# Reshaping a minibinder for a DUF2241 protein

The target is a DUF2241 domain-containing protein from Betaproteobacteria.

Target sequence: MSGECDLERLVRHLAPKLHADHYVYCSFADHRLPDGLQPLCTFREAEGLTAIVERTQAESARVPFVFEARLITLTVHSSLEAIGLLATVASKLAAAGIPCNAIAAYHHDHILVPVAQAQQALAVLQRIATGSVHEPSPNTV

Starting minibinder: VSRRPSPEERREFLNLRMELRSYLLAFGSNPREAFAEMDPEARARFRALAARFRRLLRSGAGAGEGSERLDRAIAAFIREVLS

Every structure and outcome here is predicted by computation, and none comes from a laboratory assay.

## Along the target's A94 to P99 stretch

What does R21Q/R45L do to the starting binder, whose R21 only grazes target N101 and whose R45 brushes target G97 and Q117?

The pair is strongly disfavored by the calculation, so the starting design remains the incumbent, the best so far and the basis for the next round. The variant cannot be placed reliably on the target. Losing both positive charges may matter, but such faint original contacts do not explain the result.

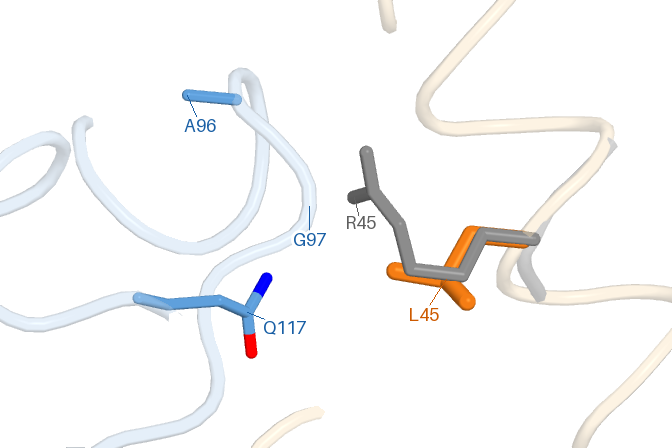
R45L laid onto the earlier design's pose near target A96, G97 and Q117, with the old side chain gray, the new one orange and target residues blue. Each close-up shows one of several predicted models, with close polar atoms joined by dashes; the description keeps to bonds found in a majority of the models.

How does A34F/D39T fare, when binder A34 in helix 2 has no steady partner and the loop residue D39 shares a backbone hydrogen bond with target A95?

It comes out far ahead in the prediction and becomes the incumbent. F34 rests on target A94, and binder F27 gains contact with target S91, while T39 loses the backbone bond and only skims target A95. A broader nonpolar surface against the target's helix is a plausible reason, though neither mutation is tested alone.

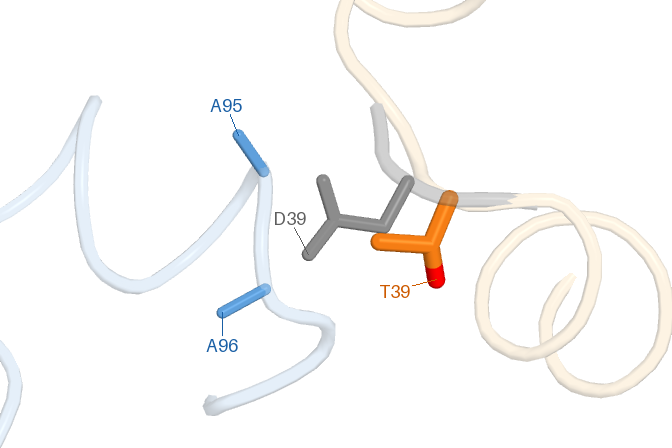
D39T beside target A95 and A96.

What follows from Y23F/R45Q, given that binder Y23 lies across target A94, G97, I98 and P99 and hydrogen bonds to the G97 backbone, which binder R45 just reaches toward?

Predicted affinity decreases, and the incumbent stays. F23 covers the same residues without the hydrogen bond, and Q45 lightly touches target G97 and Q117. Binder E19 gains contact with target F67, while binder A26 loses its packing against target A90. This round alone cannot show which mutation carries the cost.

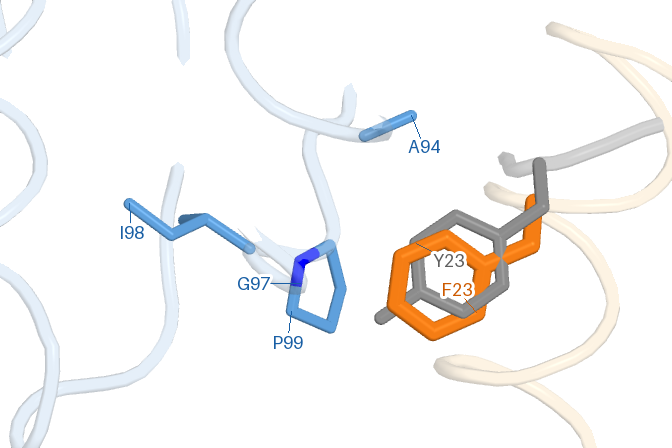
Y23F among target A94, G97, I98 and P99.

And R45Q by itself, replacing the helix 3 arginine that grazes target G97?

This also comes out behind in the prediction and is dropped. Q45 hydrogen bonds to the backbone of target G97, binder S22 bonds to the backbone of target C100, and binder E19 meets target F67. These added contacts do not explain the decline. Arginine's length or charge may supply something in this region that glutamine lacks.

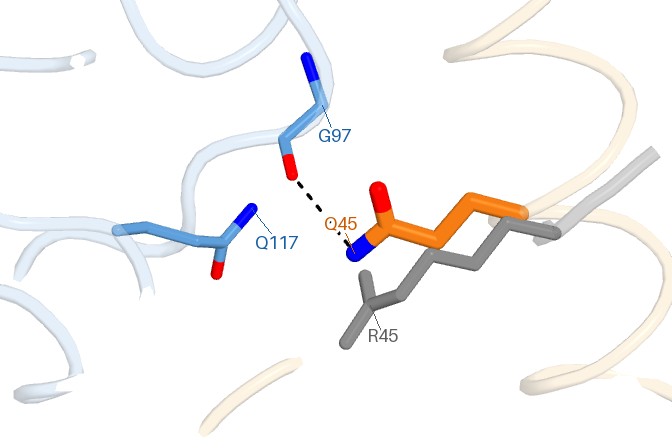
R45Q near target G97 and Q117.

What happens with F34I/E37K/A42S, where binder F34 rests on target A94, E37 skims target A95, and A42 sits loosely by target A95, A96 and G97?

The combination is predicted to be very damaging and is not kept. No dependable binding arrangement emerges. Isoleucine may fail to reach the surface that the aromatic ring covers, but the charge reversal at position 37 and the new hydroxyl at position 42 could also be responsible.

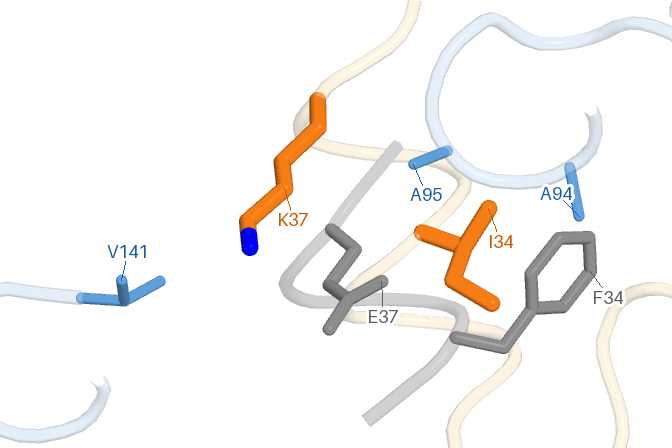
F34I and E37K with target A94, A95 and V141.

How does Y23F do alone, removing the hydroxyl from a binder tyrosine that bonds to the target's G97 backbone and also covers its A94, I98 and P99?

Predicted affinity increases, and Y23F joins A34F/D39T in the incumbent. The ring keeps its packing partners despite losing the hydrogen bond. Nearby, binder S22 settles against target C100 and bonds to its backbone, and binder E19 contacts target F67. A buried hydroxyl must shed water, and its hydrogen bond may not repay that cost on this largely nonpolar patch. The single mutations together point to R45Q as the liability in Y23F/R45Q.

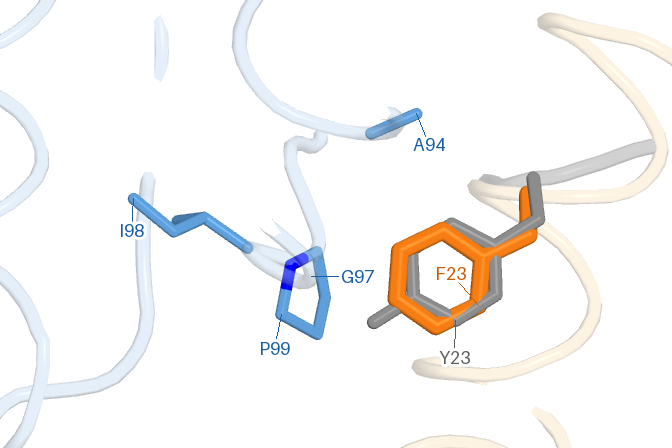
Y23F against target A94, G97, I98 and P99.

## Around the target's A90 to A96 helix

What does A42G do, deleting the binder methyl group that presses on target A96?

The calculation disfavors it, and alanine stays. G42 makes only glancing contact with target A95, A96 and G97. Glycine removes a small piece of packing and tends to loosen helices, and either effect could matter in this incumbent.

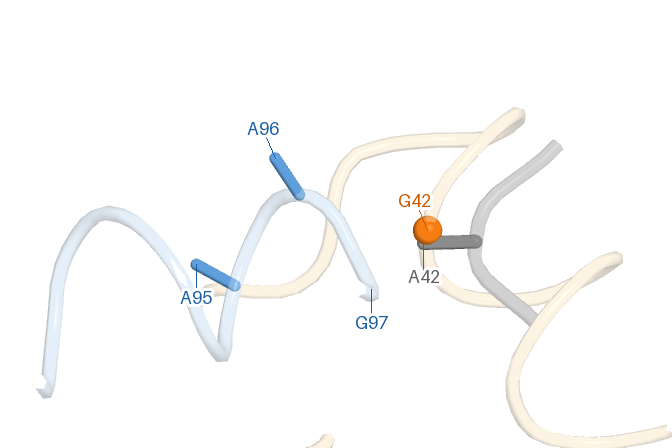
A42G next to target A95, A96 and G97.

What of F27D/R32E/E37R, when binder F27 covers target S91 and A94, R32 has no lasting contact, and E37 brushes target A95?

Predicted affinity decreases sharply, leaving the incumbent in place. D27 scarcely reaches target S91 and no longer covers A94. E32 stays out of contact, and R37 hydrogen bonds to target S91. Exchanging a large nonpolar ring for a short carboxylate at the interface is a likely cost, although the accompanying charge reversals cannot be excluded.

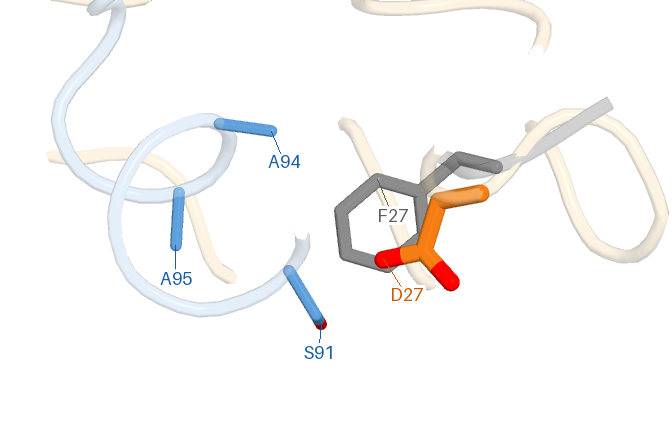
F27D beside target S91, A94 and A95.

How is R45Y received, now that binder R45 hydrogen bonds to the backbone of target A96?

It comes out far behind in the prediction, so arginine is retained. Y45 leans on target Q117, and the bond to target A96 is gone. A rigid ring is probably a poor substitute for a flexible, charged hydrogen bond donor at the end of a target helix, where backbone carbonyls tend to be exposed.

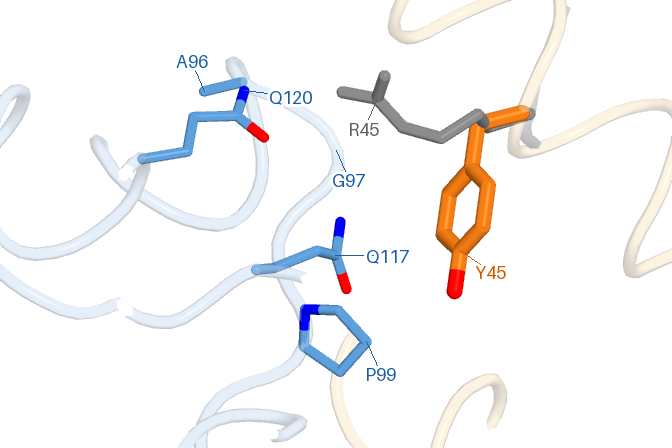
R45Y with target A96, G97, P99, Q117 and Q120.

What results from S22D/A26S/M38R, where binder S22 touches target P99 and C100 and bonds to the latter's backbone, A26 skims target A90, S91 and A94, and M38 lies on target A95?

The set is strongly disfavored by the calculation and is discarded. With no trustworthy model of the complex, the new contacts are unknown. All the mutations add polarity or charge opposite mostly nonpolar residues, which could make the surface costly to bury, but no single one can be blamed.

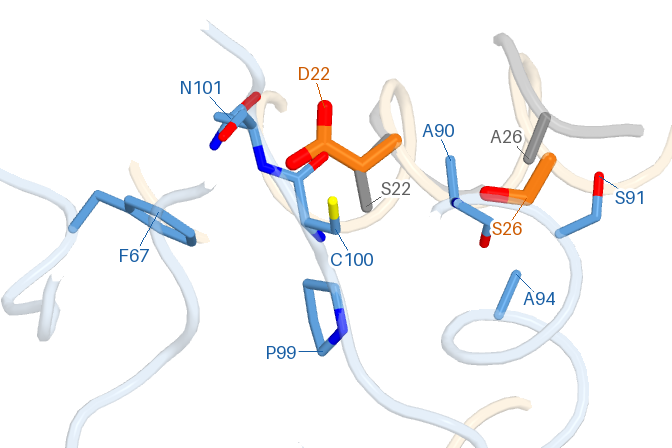
S22D and A26S laid onto the earlier design's pose, with target F67, A90, S91, A94, P99, C100 and N101.

## The flanks of the interface and the surface beyond

What does N15T/R45Q/L49R bring, when binder N15 touches target V66 and bonds to the F67 backbone, R45 bonds to the target's A96 backbone, and L49 has no steady partner?

It is predicted to be advantageous, and all three mutations enter the incumbent. T15 keeps the backbone bond and shifts its packing to target F67. Q45 hydrogen bonds to target Q117, while R49 lies against target P99 and bonds to target Q117 and the G97 backbone. Binder R11 gains contact with target V66, and binder S22 loses its packing against target C100.

Since R45Q alone was disfavored, its effect may depend on its neighbors. R49 could restore a useful positive charge from a better position, though its contribution is not separated from that of T15.

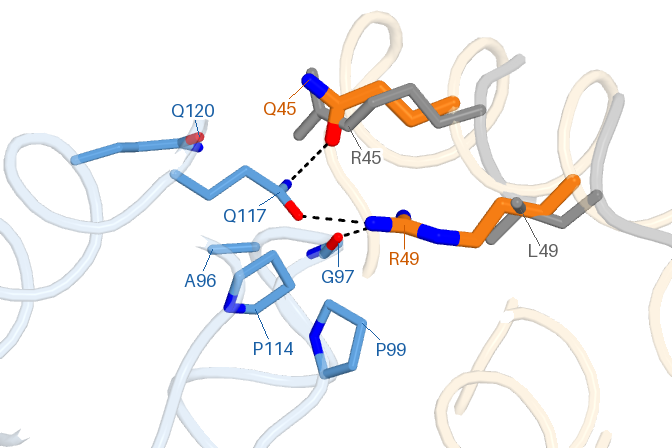
R45Q and L49R among target A96, G97, P99, P114, Q117 and Q120.

What is the effect of L57Y, at a binder helix 3 position with no steady target contact?

Predicted affinity is essentially unchanged, and the incumbent keeps leucine. Y57 also stays clear of the target, so its ring and hydroxyl presumably have nothing to add to the interface.

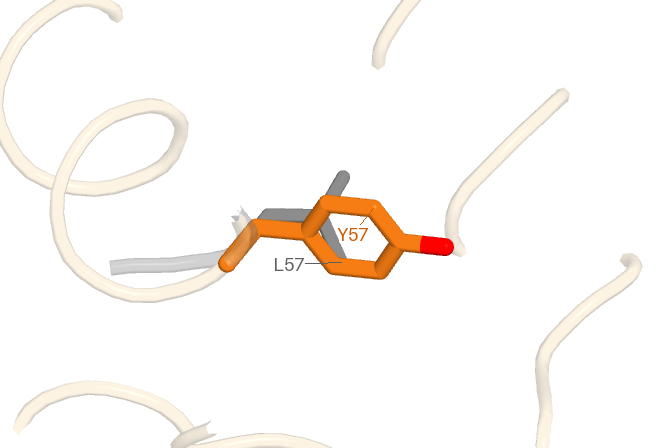
L57Y, with no target residue close enough to be drawn.

How does F27M/N30R/A42G compare, given that binder F27 covers target S91 and A94, the loop residue N30 has no regular partner, and A42 presses on target A96?

It comes out about level in the prediction and is not adopted. M27 keeps contact with target S91 but not A94, R30 finds no partner, and G42 only grazes target A95 through G97. Binder Q45 loses its bond to target Q117. These losses may be offset elsewhere, as binder A26 meets target A90 and binder T39 forms a backbone hydrogen bond with target A95.

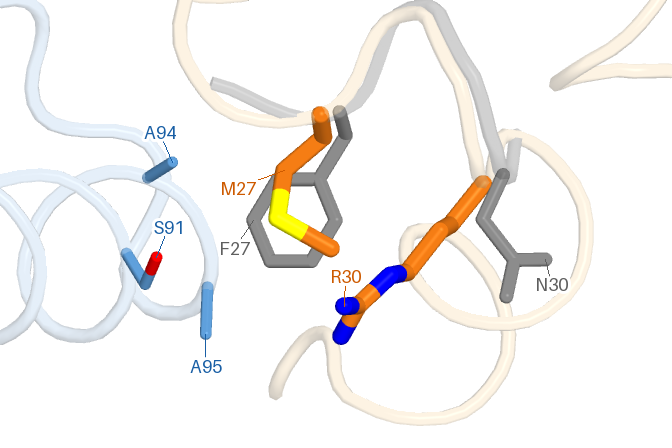
F27M and N30R with target S91, A94 and A95.

What about R11L/S22N/E37K, where binder R11 lies on target F65 and V66 and bonds to the F65 backbone, S22 touches target P99 and bonds to the C100 backbone, and E37 brushes target A95?

Predicted affinity decreases, so none is carried forward. L11 contacts target P64 and V66 but gives up F65. N22 keeps serine's interactions, packs against target C100 and adds a bond to target N101, while K37 remains marginal. The lost backbone bond at position 11, extra bulk at 22 or the charge reversal at 37 could each outweigh the gains.

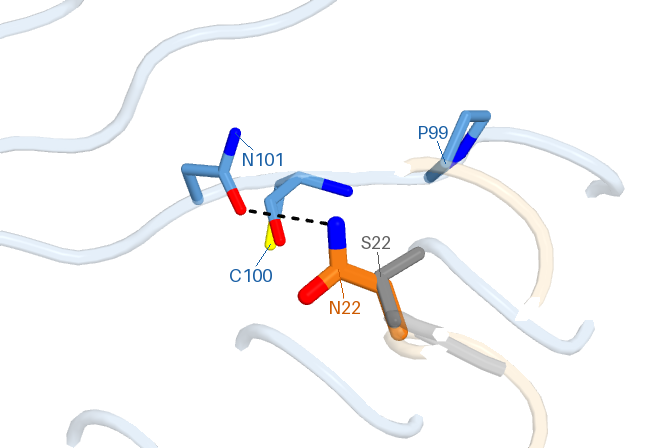
S22N beside target P99, C100 and N101.

Where does R55E/E65T leave the design, with neither binder residue in steady contact with the target?

The calculation has no clear preference, and the incumbent stands. E55 in helix 3 and T65 in a loop likewise make no lasting contact. Their changes in charge are probably tolerated because they lie outside the interface.

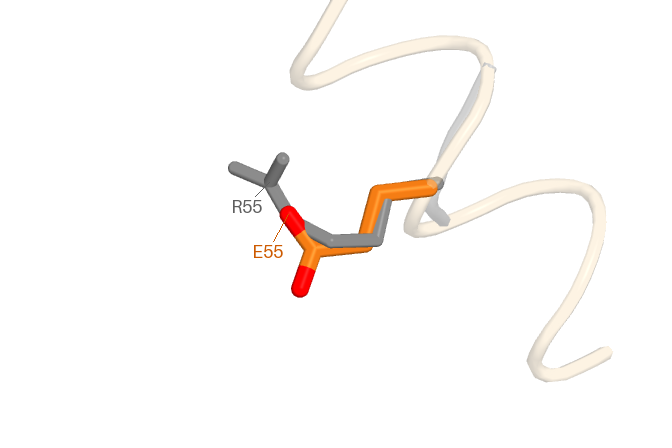
R55E, with no target residue within drawing distance.

## The central patch and the binder's N-terminal end

What does A42G do alone in the present incumbent, where binder A42 still presses on target A96?

This time it is predicted to be tolerated, with no real gain, and alanine is kept. G42 again skims target A95, A96 and G97, but binder T39 now gains a backbone hydrogen bond to target A95. That bond appears in both neutral rounds containing A42G and is not gained in the disfavored one, so it may compensate for the missing methyl. Support from binder R49 is another possibility.

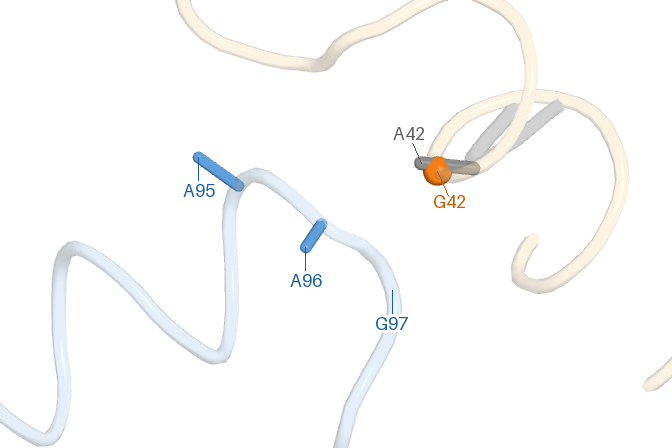
A42G opposite target A95, A96 and G97.

How does L14E/F23Y turn out, when binder L14 rests on target V66 and F23 spans target A94, G97, I98 and P99?

The pair falls far behind in the prediction and is set aside. E14 still contacts target V66. Y23 recovers the bond to the target's G97 backbone but loses I98, and binder R11 loses both its packing and its hydrogen bond with target F65. Tyrosine was already the less favored residue at position 23, and a carboxylate against valine probably adds a penalty, although the shares are unknown.

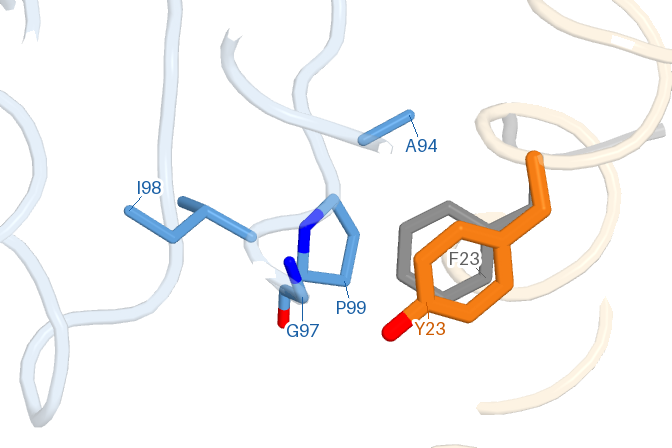
F23Y among target A94, G97, I98 and P99.

What comes of R4P, in the binder's N-terminal loop, where arginine has no steady hold on the target?

Predicted affinity stays about the same, as does the choice of incumbent. P4 makes no lasting contact either. Proline restricts the backbone, but a loop ahead of helix 1 can probably accommodate it.

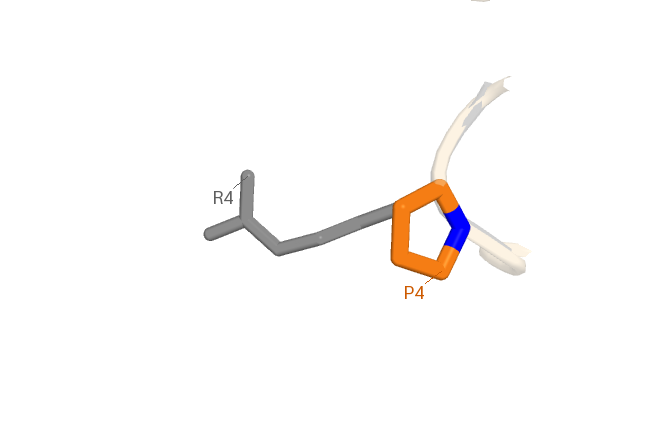
R4P, with no target residue near enough to appear.

And A26L/M38Q, where binder A26 lightly touches target A90, S91 and A94, and M38 lies on target A95?

These mutations are predicted to be highly damaging, and the incumbent is retained. L26 packs against target A90, and Q38 keeps contact with target A95 while bonding to the A94 backbone. Binder S22, however, loses its packing against target P99. The larger leucine may wedge helix 1 away, or the polar amide may suit this surface less well than methionine.

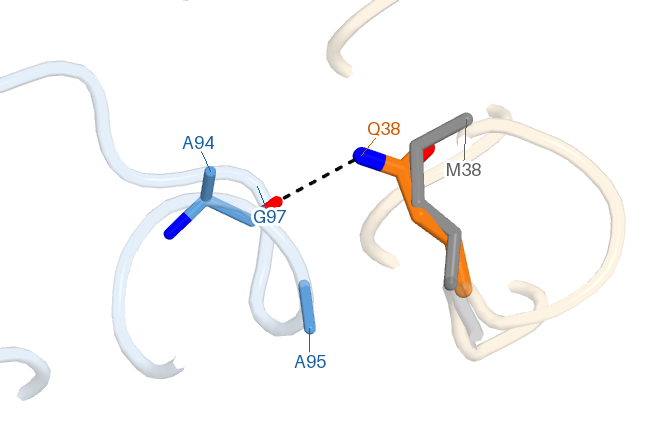
M38Q near target A94, A95 and G97.

## The interface as a whole

Which design is best overall?

It carries N15T/Y23F/A34F/D39T/R45Q/L49R and comes out far ahead of the start in the prediction, with a confidently modelled interface.

Final minibinder: VSRRPSPEERREFLTLRMELRSFLLAFGSNPREFFAEMTPEARAQFRARAARFRRLLRSGAGAGEGSERLDRAIAAFIREVLS

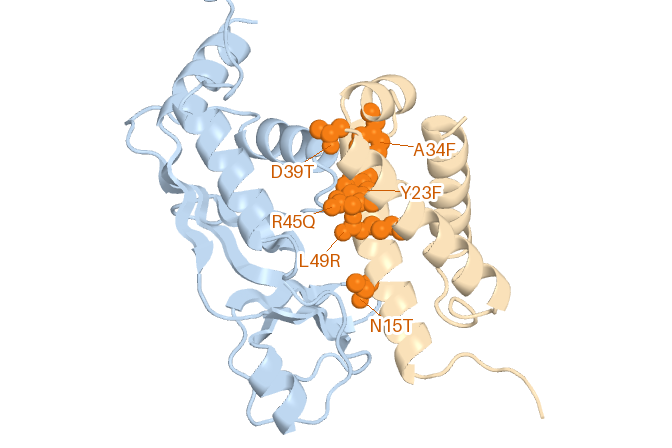
The whole final complex, with the target pale blue, the binder pale orange and side chains that differ from the start as orange spheres.

What does this target want from a binder?

The predictions favor a nonpolar center. Binder F23 spans target A94, G97, I98 and P99, and a single mutation supports phenylalanine over tyrosine there. Binder F27, F34 and M38 cover the target helix around S91, A94 and A95, where large hydrophobic side chains appear to fit, though that evidence comes from combined mutations. Small residues seem suited to binder positions 22, 26 and 42, with serine bonding to the target's C100 backbone and alanine safer than glycine at 42.

On one flank, the favored design sets nonpolar L14 against target V66 and M18 against target Y25 and F67, while E19 lies between target F67 and P99. Binder R11 and T15 hydrogen bond to the target backbone at F65 and F67. On the other flank, flexible donors reach target Q117 and the G97 backbone: Q45 is favored in the company of R49 and T15, and without them arginine is preferred at position 45.

The calculation disfavors a ring at binder position 45 and combinations that put charge on the nonpolar contacts or enlarge positions 22 and 26. Changes confined to positions outside the interface make little difference. An added hydrogen bond is no assurance of higher predicted affinity, especially when nonpolar packing is lost along the way.